Researcher: The target is hexulose-6-phosphate synthase from Betaproteobacteria, possibly one domain of it: MSKRQKRLERFLAIPKDFRWDELVTVMEDLGFDLDQSGGGSHGHFVLRTDPDKVIATYRPHPNGIMYSVQIKETVKKLKELGVLK

The starting antibody Fv, numbered sequentially along its heavy (H:) and light (L:) chains, is: VH: QVHLVQSGSELKKPGASVKVSCKASGYTSKNFVMKWVRQAPGQGLEWMGWISSYKGRPAYAQGFTGRFVFSLDTSVDTAFLEISSLKTEDTGIYYCATRWRSRDSSSSSGGKYTHVWGRGTLVTVSS VL: QSVLTQPPSASGTPGQSVNISCSGSSSNIALFAVYWYQQLPGTAPKLLIYRYDERPSGVPDRFSGSKSDTSASLAISGLRSEDEADYYCATFDIDTQLFLFGGGTKLTVL

Folding the sequences together gives this model.
């Protein structure tokens, strides 16, 4: 099982210790770029093959550990956009 | 409605170059994205990659990172595929395709969508 | 070269149903949306199914898609002679980061 597949499986398990850096990496594995041109903790993941498909995101303070609800919402949006099954 | 008009058939010798065009007409999204697909004679479909007006980024599938170049001219909504140093195994039909979503927004995720395909450009490479 | 496996051919008689399978893996079909394309003889491919079971406008409801674990299936009910075509599944593969086509299935309507 590849490193990319392992990262995705971890993301989909909604772990309590999932870090912002891990989210960015998984989303890049799925074909998204992070756009933080507005500065701060806010940004968008933009799908390279369809840039009108965006997922709003933010880096949680203070330590960059993702809330479970953020991971779930991101998974839900990936399904709504037709990226995930 | 969106439709894609591809340039006509090409007959080339090995070592030459070819440039296939794909012009989009009708309603398109803010970002122009074109995907390219090859079909060798009697064979299946093969993704070549895509290009997007979003940051002007081409992406190439494995096997298409060398002699194949995607480009865009967004002033005329046209995508191009250029193949250099043509080989006989480059013979095939080259399709462009893009996504289009209908205005019917009865669902929460917007309207239904489809892929729009060009008719294909036959490139024949023979000596 | 394709990691998505389809039977090379399928057949049925007018009015019957046929299923065309697409076998993949945990790195593709188990995780990602599945697309089906129809290619009529001498024509460009046309999208029949996206997100494993959604139809674009203009695609009749006798075409339907389904999925299970690592497989997807295209069902065609009420077969007609105009359904004679090549059918391709497609999906994303996380390991290669490539969008992949299956090898294709030639459907004959007898």
């Amino acid at each position: 099982m590849s490193k990319r597949q392992k990262r995705l499986e971890r993301f989909l398990a909604i772990p309590k210790d999932f870090r912002w850096d891990e989210l960015v990496t998984v989303m890049e594995d799925l074909g998204f770029d992070l756009d933080q041109s507005g500065g701060g903790s806010h940004g968008h993941f933009v799908l390279r093959t369809d840039p009108d498909k965006v997922i709003a995101t933010y880096r949680p303070h203070p330590n960059g550990i993702m809330y479970s609800v953020q991971i779930k919402e991101t998974v839900k949006k990936l399904k709504e956009l037709g990226v995930l099954k | 409605q969106v439709h894609l008009v591809q340039s006509g058939s090409e007959l080339k010798k090995p070592g030459a170059s070819v440039k296939v065009s794909c012009k989009a007409s009708g309603y398109t999204s803010k970002n122009f994205v074109m995907k390219w697909v090859r079909q060798a004679p009697g064979q299946g479909l093969e993704w070549m990659g895509w290009i997007s007006s979003y940051k002007g980024r081409p992406a190439y599938a494995q096997g298409f990172t060398g002699r194949f170049v995607f480009s865009l001219d967004t002033s005329v909504d046209t995508a191009f595929l250029e193949i250099s140093s043509l080989k006989t195994e480059d013979t095939g039909i080259y399709y462009c395709a893009t996504r289009w979503r209908s205005r019917d927004s009865s669902s929460s995720s917007g309207g239904k969508y489809t892929h729009v395909w060009g008719r294909g450009t036959l490139v024949t490479v023979s000596s | 070269q394709s990691v998505l496996t389809q039977p090379p051919s399928a057949s049925g008689t007018p009015g019957q149903s046929v299923n065309i399978s697409c076998s993949g893996s945990s790195s593709n079909i188990a995780l990602f949306a599945v697309y089906w394309y129809q290619q009529l003889p001498g024509t460009a491919p046309k999208l029949l199914i996206y997100r494993y079971d959604e139809r674009p406008s203009g695609v009749p409801d006798r075409f339907s898609g389904s999925k299970s674990d690592t497989s997807a299936s295209l069902a065609i009910s009420g077969l007609r002679s105009e359904d004679e075509a090549d059918y391709y599944c497609a999906t994303f593969d996380i390991d290669t980061q490539l969008f992949l086509f299956g090898g294709g299935t030639k459907l004959t309507v007898l």

Modeller: All structures and binding outcomes here are computed predictions, not measurements.

Researcher: The first variant changes L:serine 26 to proline in CDR-L1, where the serine hydrogen-bonds to target Gln5. Is it predicted to bind more tightly than the starting design, our reference?

Modeller: No, predicted binding is essentially unchanged. Proline only grazes Gln5, so that hydrogen bond seems dispensable.

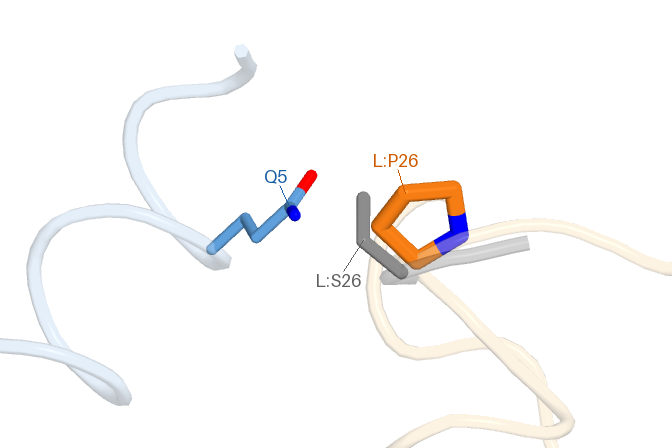
L:serine 26 to proline beside target Gln5, with the old side chain gray, the new one orange and target residues blue. Dashes in these pictures mark polar contacts in a single prediction; the text goes by what most predictions agree on, which may be fewer bonds.

Researcher: In CDR-H2, H:Tyr54 rests on target Val46 and Pro51, while H:Arg57 forms a salt bridge with Asp33 and lies against the like-charged Arg48. Does changing H:tyrosine 54 to aspartate and H:arginine 57 to valine weaken modelled binding?

Modeller: No, it looks unaffected. Neither new residue keeps a steady contact, and H:Ser29 loses its hydrogen bond to target Asp52. This patch may contribute little, or relief from the arginine repulsion may offset the losses.

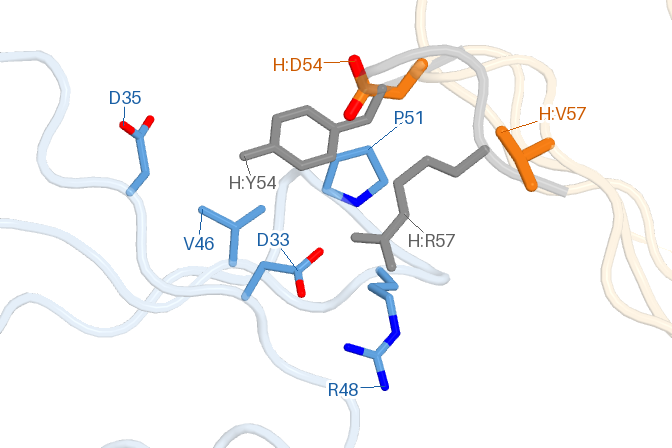
H:tyrosine 54 to aspartate and H:arginine 57 to valine, with target Asp33, Asp35, Val46, Arg48 and Pro51.

Researcher: In the reference, H:Ser29 of CDR-H1 still bonds to target Asp52. Does H:serine 29 to lysine do anything to predicted binding?

Modeller: Not really, it's neutral. Despite the opposite charges, lysine hardly reaches Asp52.

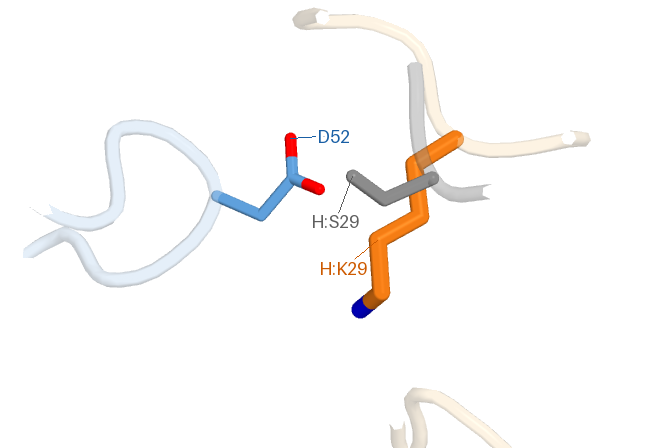
H:serine 29 to lysine near target Asp52.

Researcher: Would H:serine 29 to tyrosine, at that same contact, be expected to bind more tightly?

Modeller: No, the prediction is about the same. Tyrosine lies against target Asp52 in place of the hydrogen bond. With three such different residues comparable, the position appears tolerant.

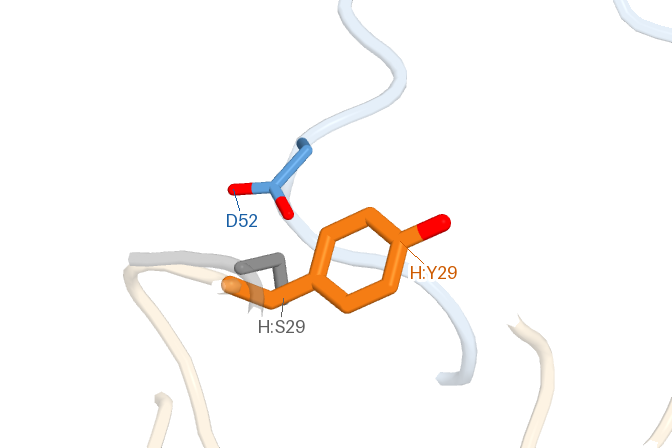
H:serine 29 to tyrosine near target Asp52.

Researcher: L:Phe32 in CDR-L1 sits against target Leu30 and Leu84. Does L:phenylalanine 32 to glutamine weaken computed binding?

Modeller: Yes, greatly, and the variant has no reliable docked arrangement. A polar amide is probably a poor partner for those leucines.

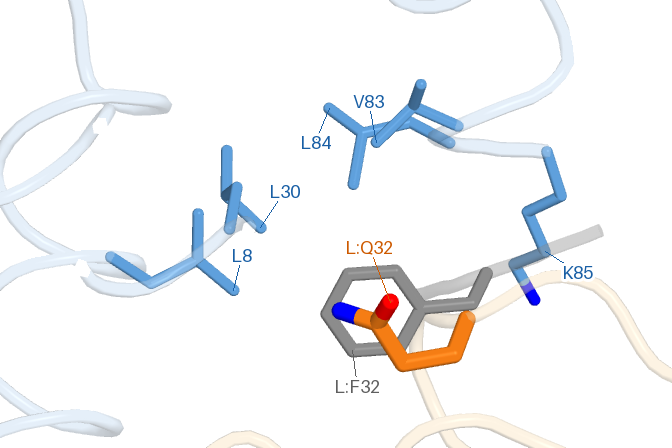
L:phenylalanine 32 to glutamine, with target Leu8, Leu30, Val83, Leu84 and Lys85.

Researcher: Nearby, L:Ile29 makes a backbone hydrogen bond to target Lys85. Does L:isoleucine 29 to glutamine affect the prediction at all?

Modeller: Yes, predicted binding is far weaker, and the binder's placement becomes uncertain. A backbone bond alone doesn't explain that. The isoleucine may anchor the loop's shape from within.

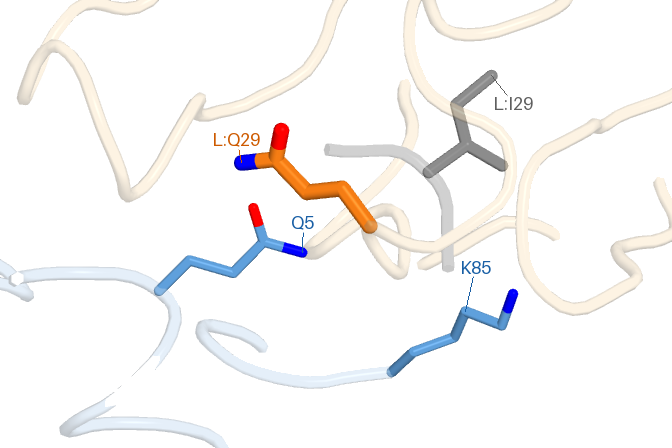
L:isoleucine 29 to glutamine, laid onto the earlier design's pose, with target Gln5 and Lys85.

Researcher: L:Tyr52 in CDR-L2 leans on target Lys85. Does L:tyrosine 52 to glutamine give tighter modelled binding?

Modeller: Yes, it does, and this variant becomes the reference. Glutamine keeps the Lys85 contact, and L:Phe32 gains one with target Val83. Meanwhile H:Arg99 loses its salt bridge to target Asp50, and L:Ile94 leaves target Leu8. A slimmer side chain may let the target's tail settle better, though the contacts give no clear answer.

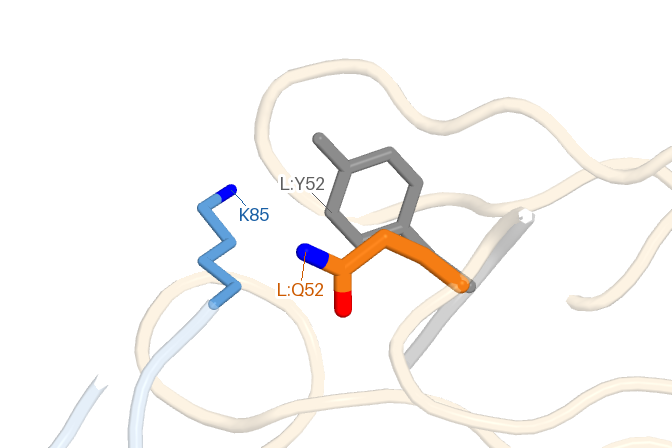
L:tyrosine 52 to glutamine beside target Lys85.

Researcher: L:Phe32 now touches target Leu8, Leu30, Val83 and Leu84. Is L:phenylalanine 32 to leucine predicted to weaken binding?

Modeller: No, it strengthens it in the model, so the leucine joins the reference. It only brushes those residues and Lys85, but L:Ser27 gains contact with target Gln5, and hydrogen bonds form from the L:Ile29 backbone to target Lys85 and from H:Asn31 to target Asp52. L:Arg51 loses its bond to the target Glu80 backbone. Given the glutamine result, I infer that this site favors a hydrophobic residue, with less bulk letting the loop seat better.

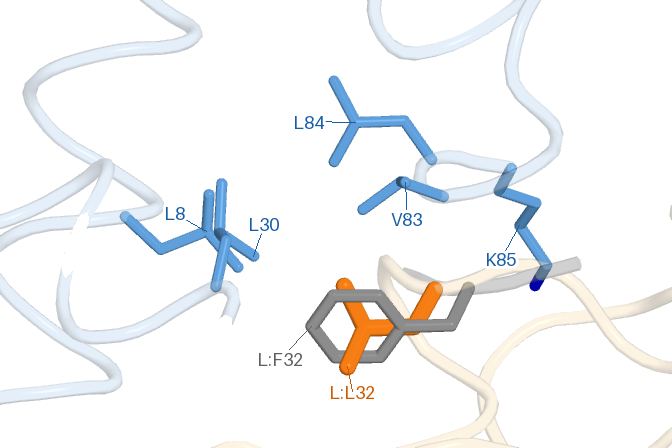
L:phenylalanine 32 to leucine, with target Leu8, Leu30, Val83, Leu84 and Lys85.

Researcher: L:Ala30 and L:Leu31 both hydrogen-bond to target Lys85 through their backbones, and the leucine touches target Leu8 and Leu12. Do L:alanine 30 to arginine and L:leucine 31 to tyrosine together alter predicted binding?

Modeller: Yes, they strengthen it, and both carry forward. The backbone bonds persist. Tyrosine keeps both leucine contacts and also lies against target Glu9 and hydrogen-bonds to it, while H:Arg57 moves away from the like-charged target Arg48. A ring with a hydroxyl plausibly suits this partly greasy, partly acidic helix face, but the substitutions come together, so neither gets sole credit.

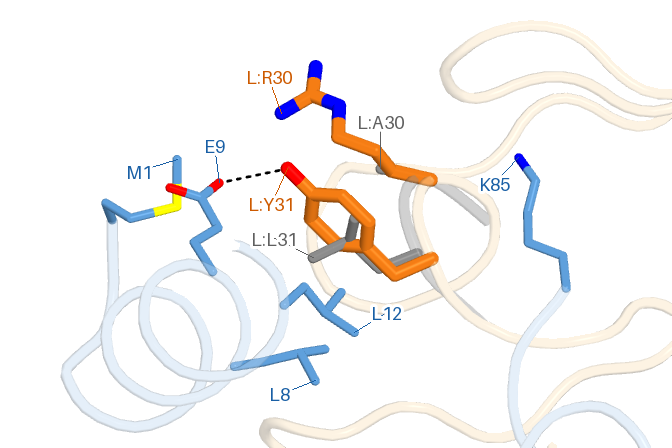
L:alanine 30 to arginine and L:leucine 31 to tyrosine, with target Met1, Leu8, Glu9, Leu12 and Lys85.

Researcher: H:Gly111 in CDR-H3 has no steady target contact. Is H:glycine 111 to tyrosine expected to tighten binding?

Modeller: No, predicted binding stays about level. L:Ala33 picks up target Gly82, but the tyrosine finds no lasting partner, so its bulk seems to add little.

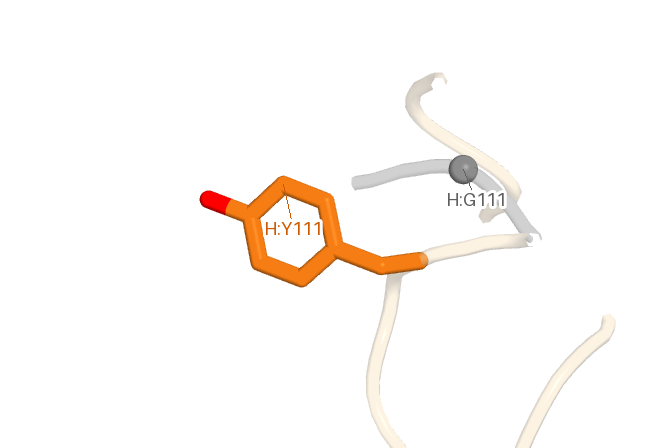
H:glycine 111 to tyrosine, with no target residue close enough to draw.

Researcher: Now pair H:glycine 111 to tyrosine with L:glutamine 52 to aspartate, where the glutamine touches target Lys85. Does that weaken modelled binding?

Modeller: Yes, it does, so the reference stands. The tyrosine stays clear of the target. Aspartate still touches Lys85, but the backbone bonds to that lysine from L:Ile29 and framework L:Asp69 disappear. Since the tyrosine alone is neutral, aspartate is the likely cause. Lys85 ends the target sequence, so its terminal carboxylate might repel an acid.

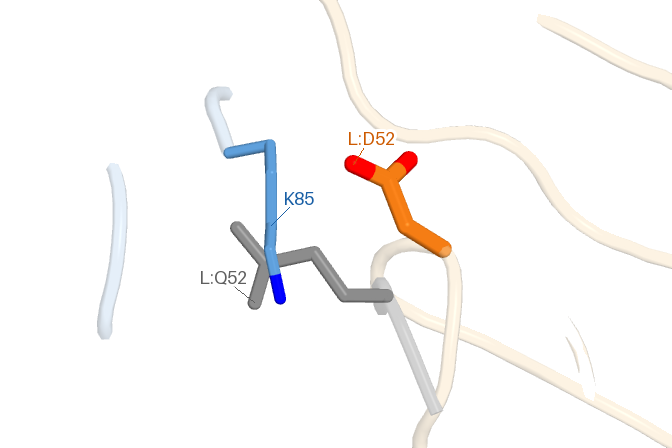
L:glutamine 52 to aspartate beside target Lys85.

Researcher: H:Ser109, also in CDR-H3, lacks a steady contact too. Does H:serine 109 to glutamate have any predicted effect?

Modeller: Not really. H:Trp50 gains contact with target Arg48, but the glutamate stays off the target, presumably leaving its charge without a partner there.

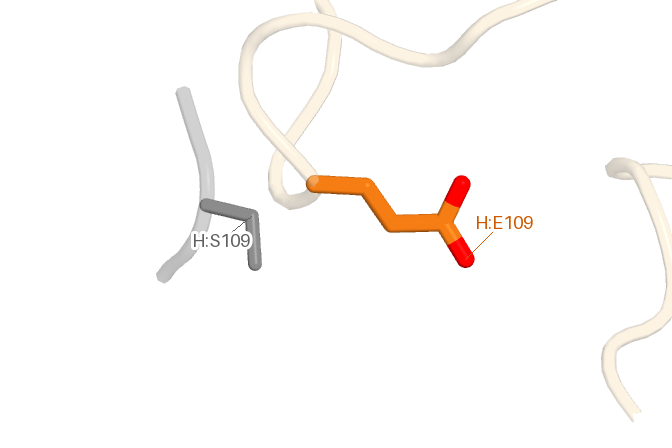
H:serine 109 to glutamate, with the old binder laid onto the new pose and no target residue close enough to draw.

Researcher: L:Asp95 in CDR-L3 hydrogen-bonds to target Ser2 and Gln5, and through its backbone to Arg4. Does L:aspartate 95 to histidine bind more tightly in the model?

Modeller: No, computed binding hardly moves. Histidine keeps the Ser2 and Arg4 bonds, while both it and L:Ser27 lose Gln5. The negative charge seems unnecessary.

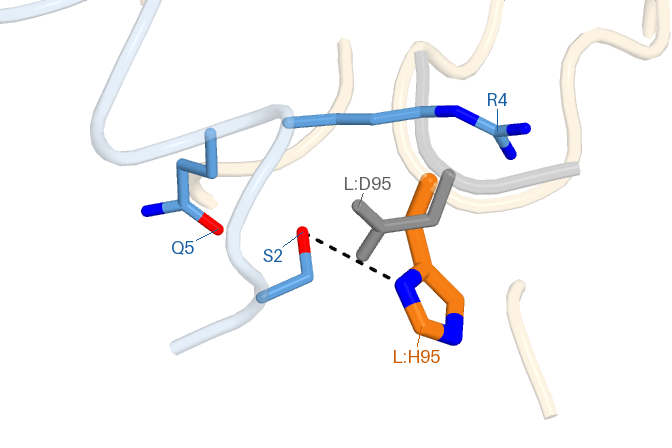
L:aspartate 95 to histidine, with target Ser2, Arg4 and Gln5.

Researcher: H:Tyr54 still rests on target Val46 and Pro51. Does H:tyrosine 54 to arginine weaken predicted binding?

Modeller: No, it looks unaffected. Arginine keeps both contacts and adds a salt bridge to target Asp33. Exposed ion pairs often gain little over contact with water, which may apply here.

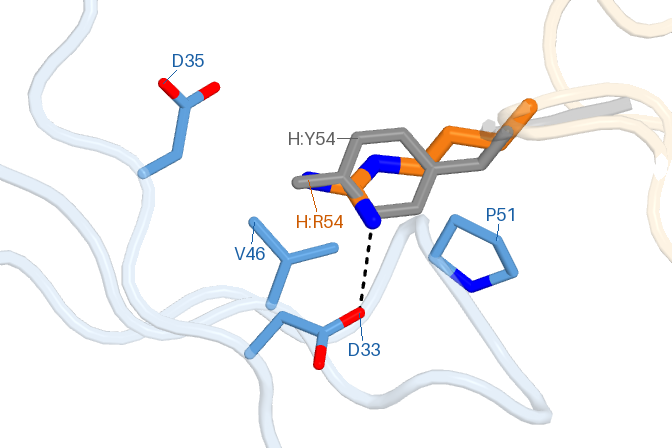
H:tyrosine 54 to arginine, with target Asp33, Asp35, Val46 and Pro51.

Researcher: L:Arg30 bonds to target Lys85 through its backbone. Does L:arginine 30 to lysine do anything to modelled binding?

Modeller: Not really, it's neutral. Lysine only skims Lys85, while H:Lys55 gains a salt bridge to target Asp33. Arginine itself appears inessential.

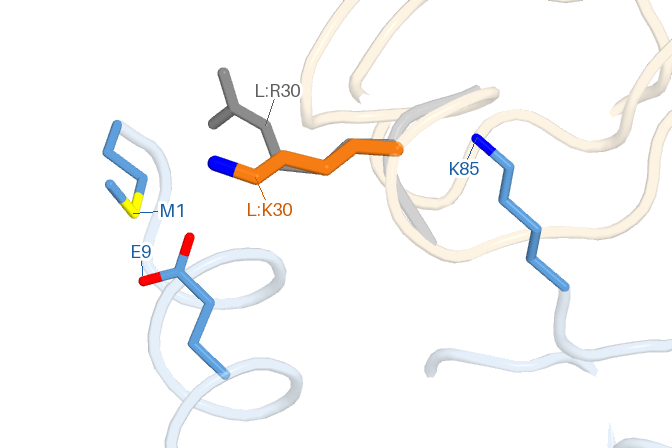
L:arginine 30 to lysine, with target Met1, Glu9 and Lys85.

Researcher: Which design is best overall?

Modeller: The one combining L:Arg30, L:Tyr31, L:Leu32 and L:Gln52. It is predicted to bind far better than the start, with a confidently modelled interface: VH: QVHLVQSGSELKKPGASVKVSCKASGYTSKNFVMKWVRQAPGQGLEWMGWISSYKGRPAYAQGFTGRFVFSLDTSVDTAFLEISSLKTEDTGIYYCATRWRSRDSSSSSGGKYTHVWGRGTLVTVSS VL: QSVLTQPPSASGTPGQSVNISCSGSSSNIRYLAVYWYQQLPGTAPKLLIYRQDERPSGVPDRFSGSKSDTSASLAISGLRSEDEADYYCATFDIDTQLFLFGGGTKLTVL

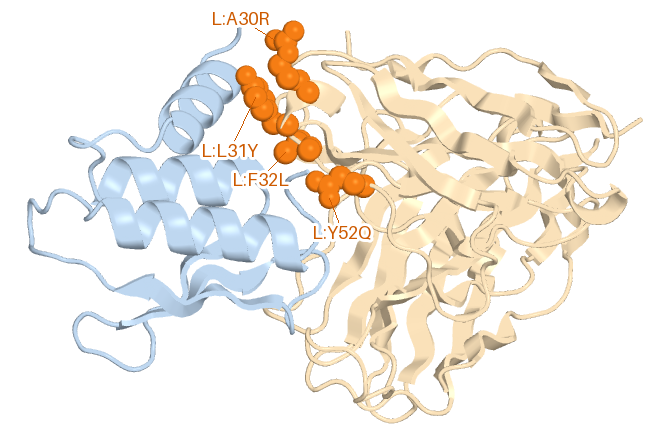
The final complex, with the target pale blue, the binder pale orange and side chains that differ from the start as orange spheres.

Researcher: What does this target want from a binder?

Modeller: The predictions favor a light chain fitted to the target's first helix and C-terminal tail, with backbone hydrogen bonds to Lys85. They favor keeping L:Ile29, using a modest hydrophobic residue like leucine at L:32, and placing neutral glutamine at L:52. They also favor L:Tyr31 against target Leu8, Glu9 and Leu12, paired with arginine or lysine at L:30.

The heavy-chain positions tried, like L:26 and L:95, look tolerant but offer no predicted gain, even with an added salt bridge. The substitutions to avoid are glutamine at L:29 or L:32 and, probably, aspartate at L:52.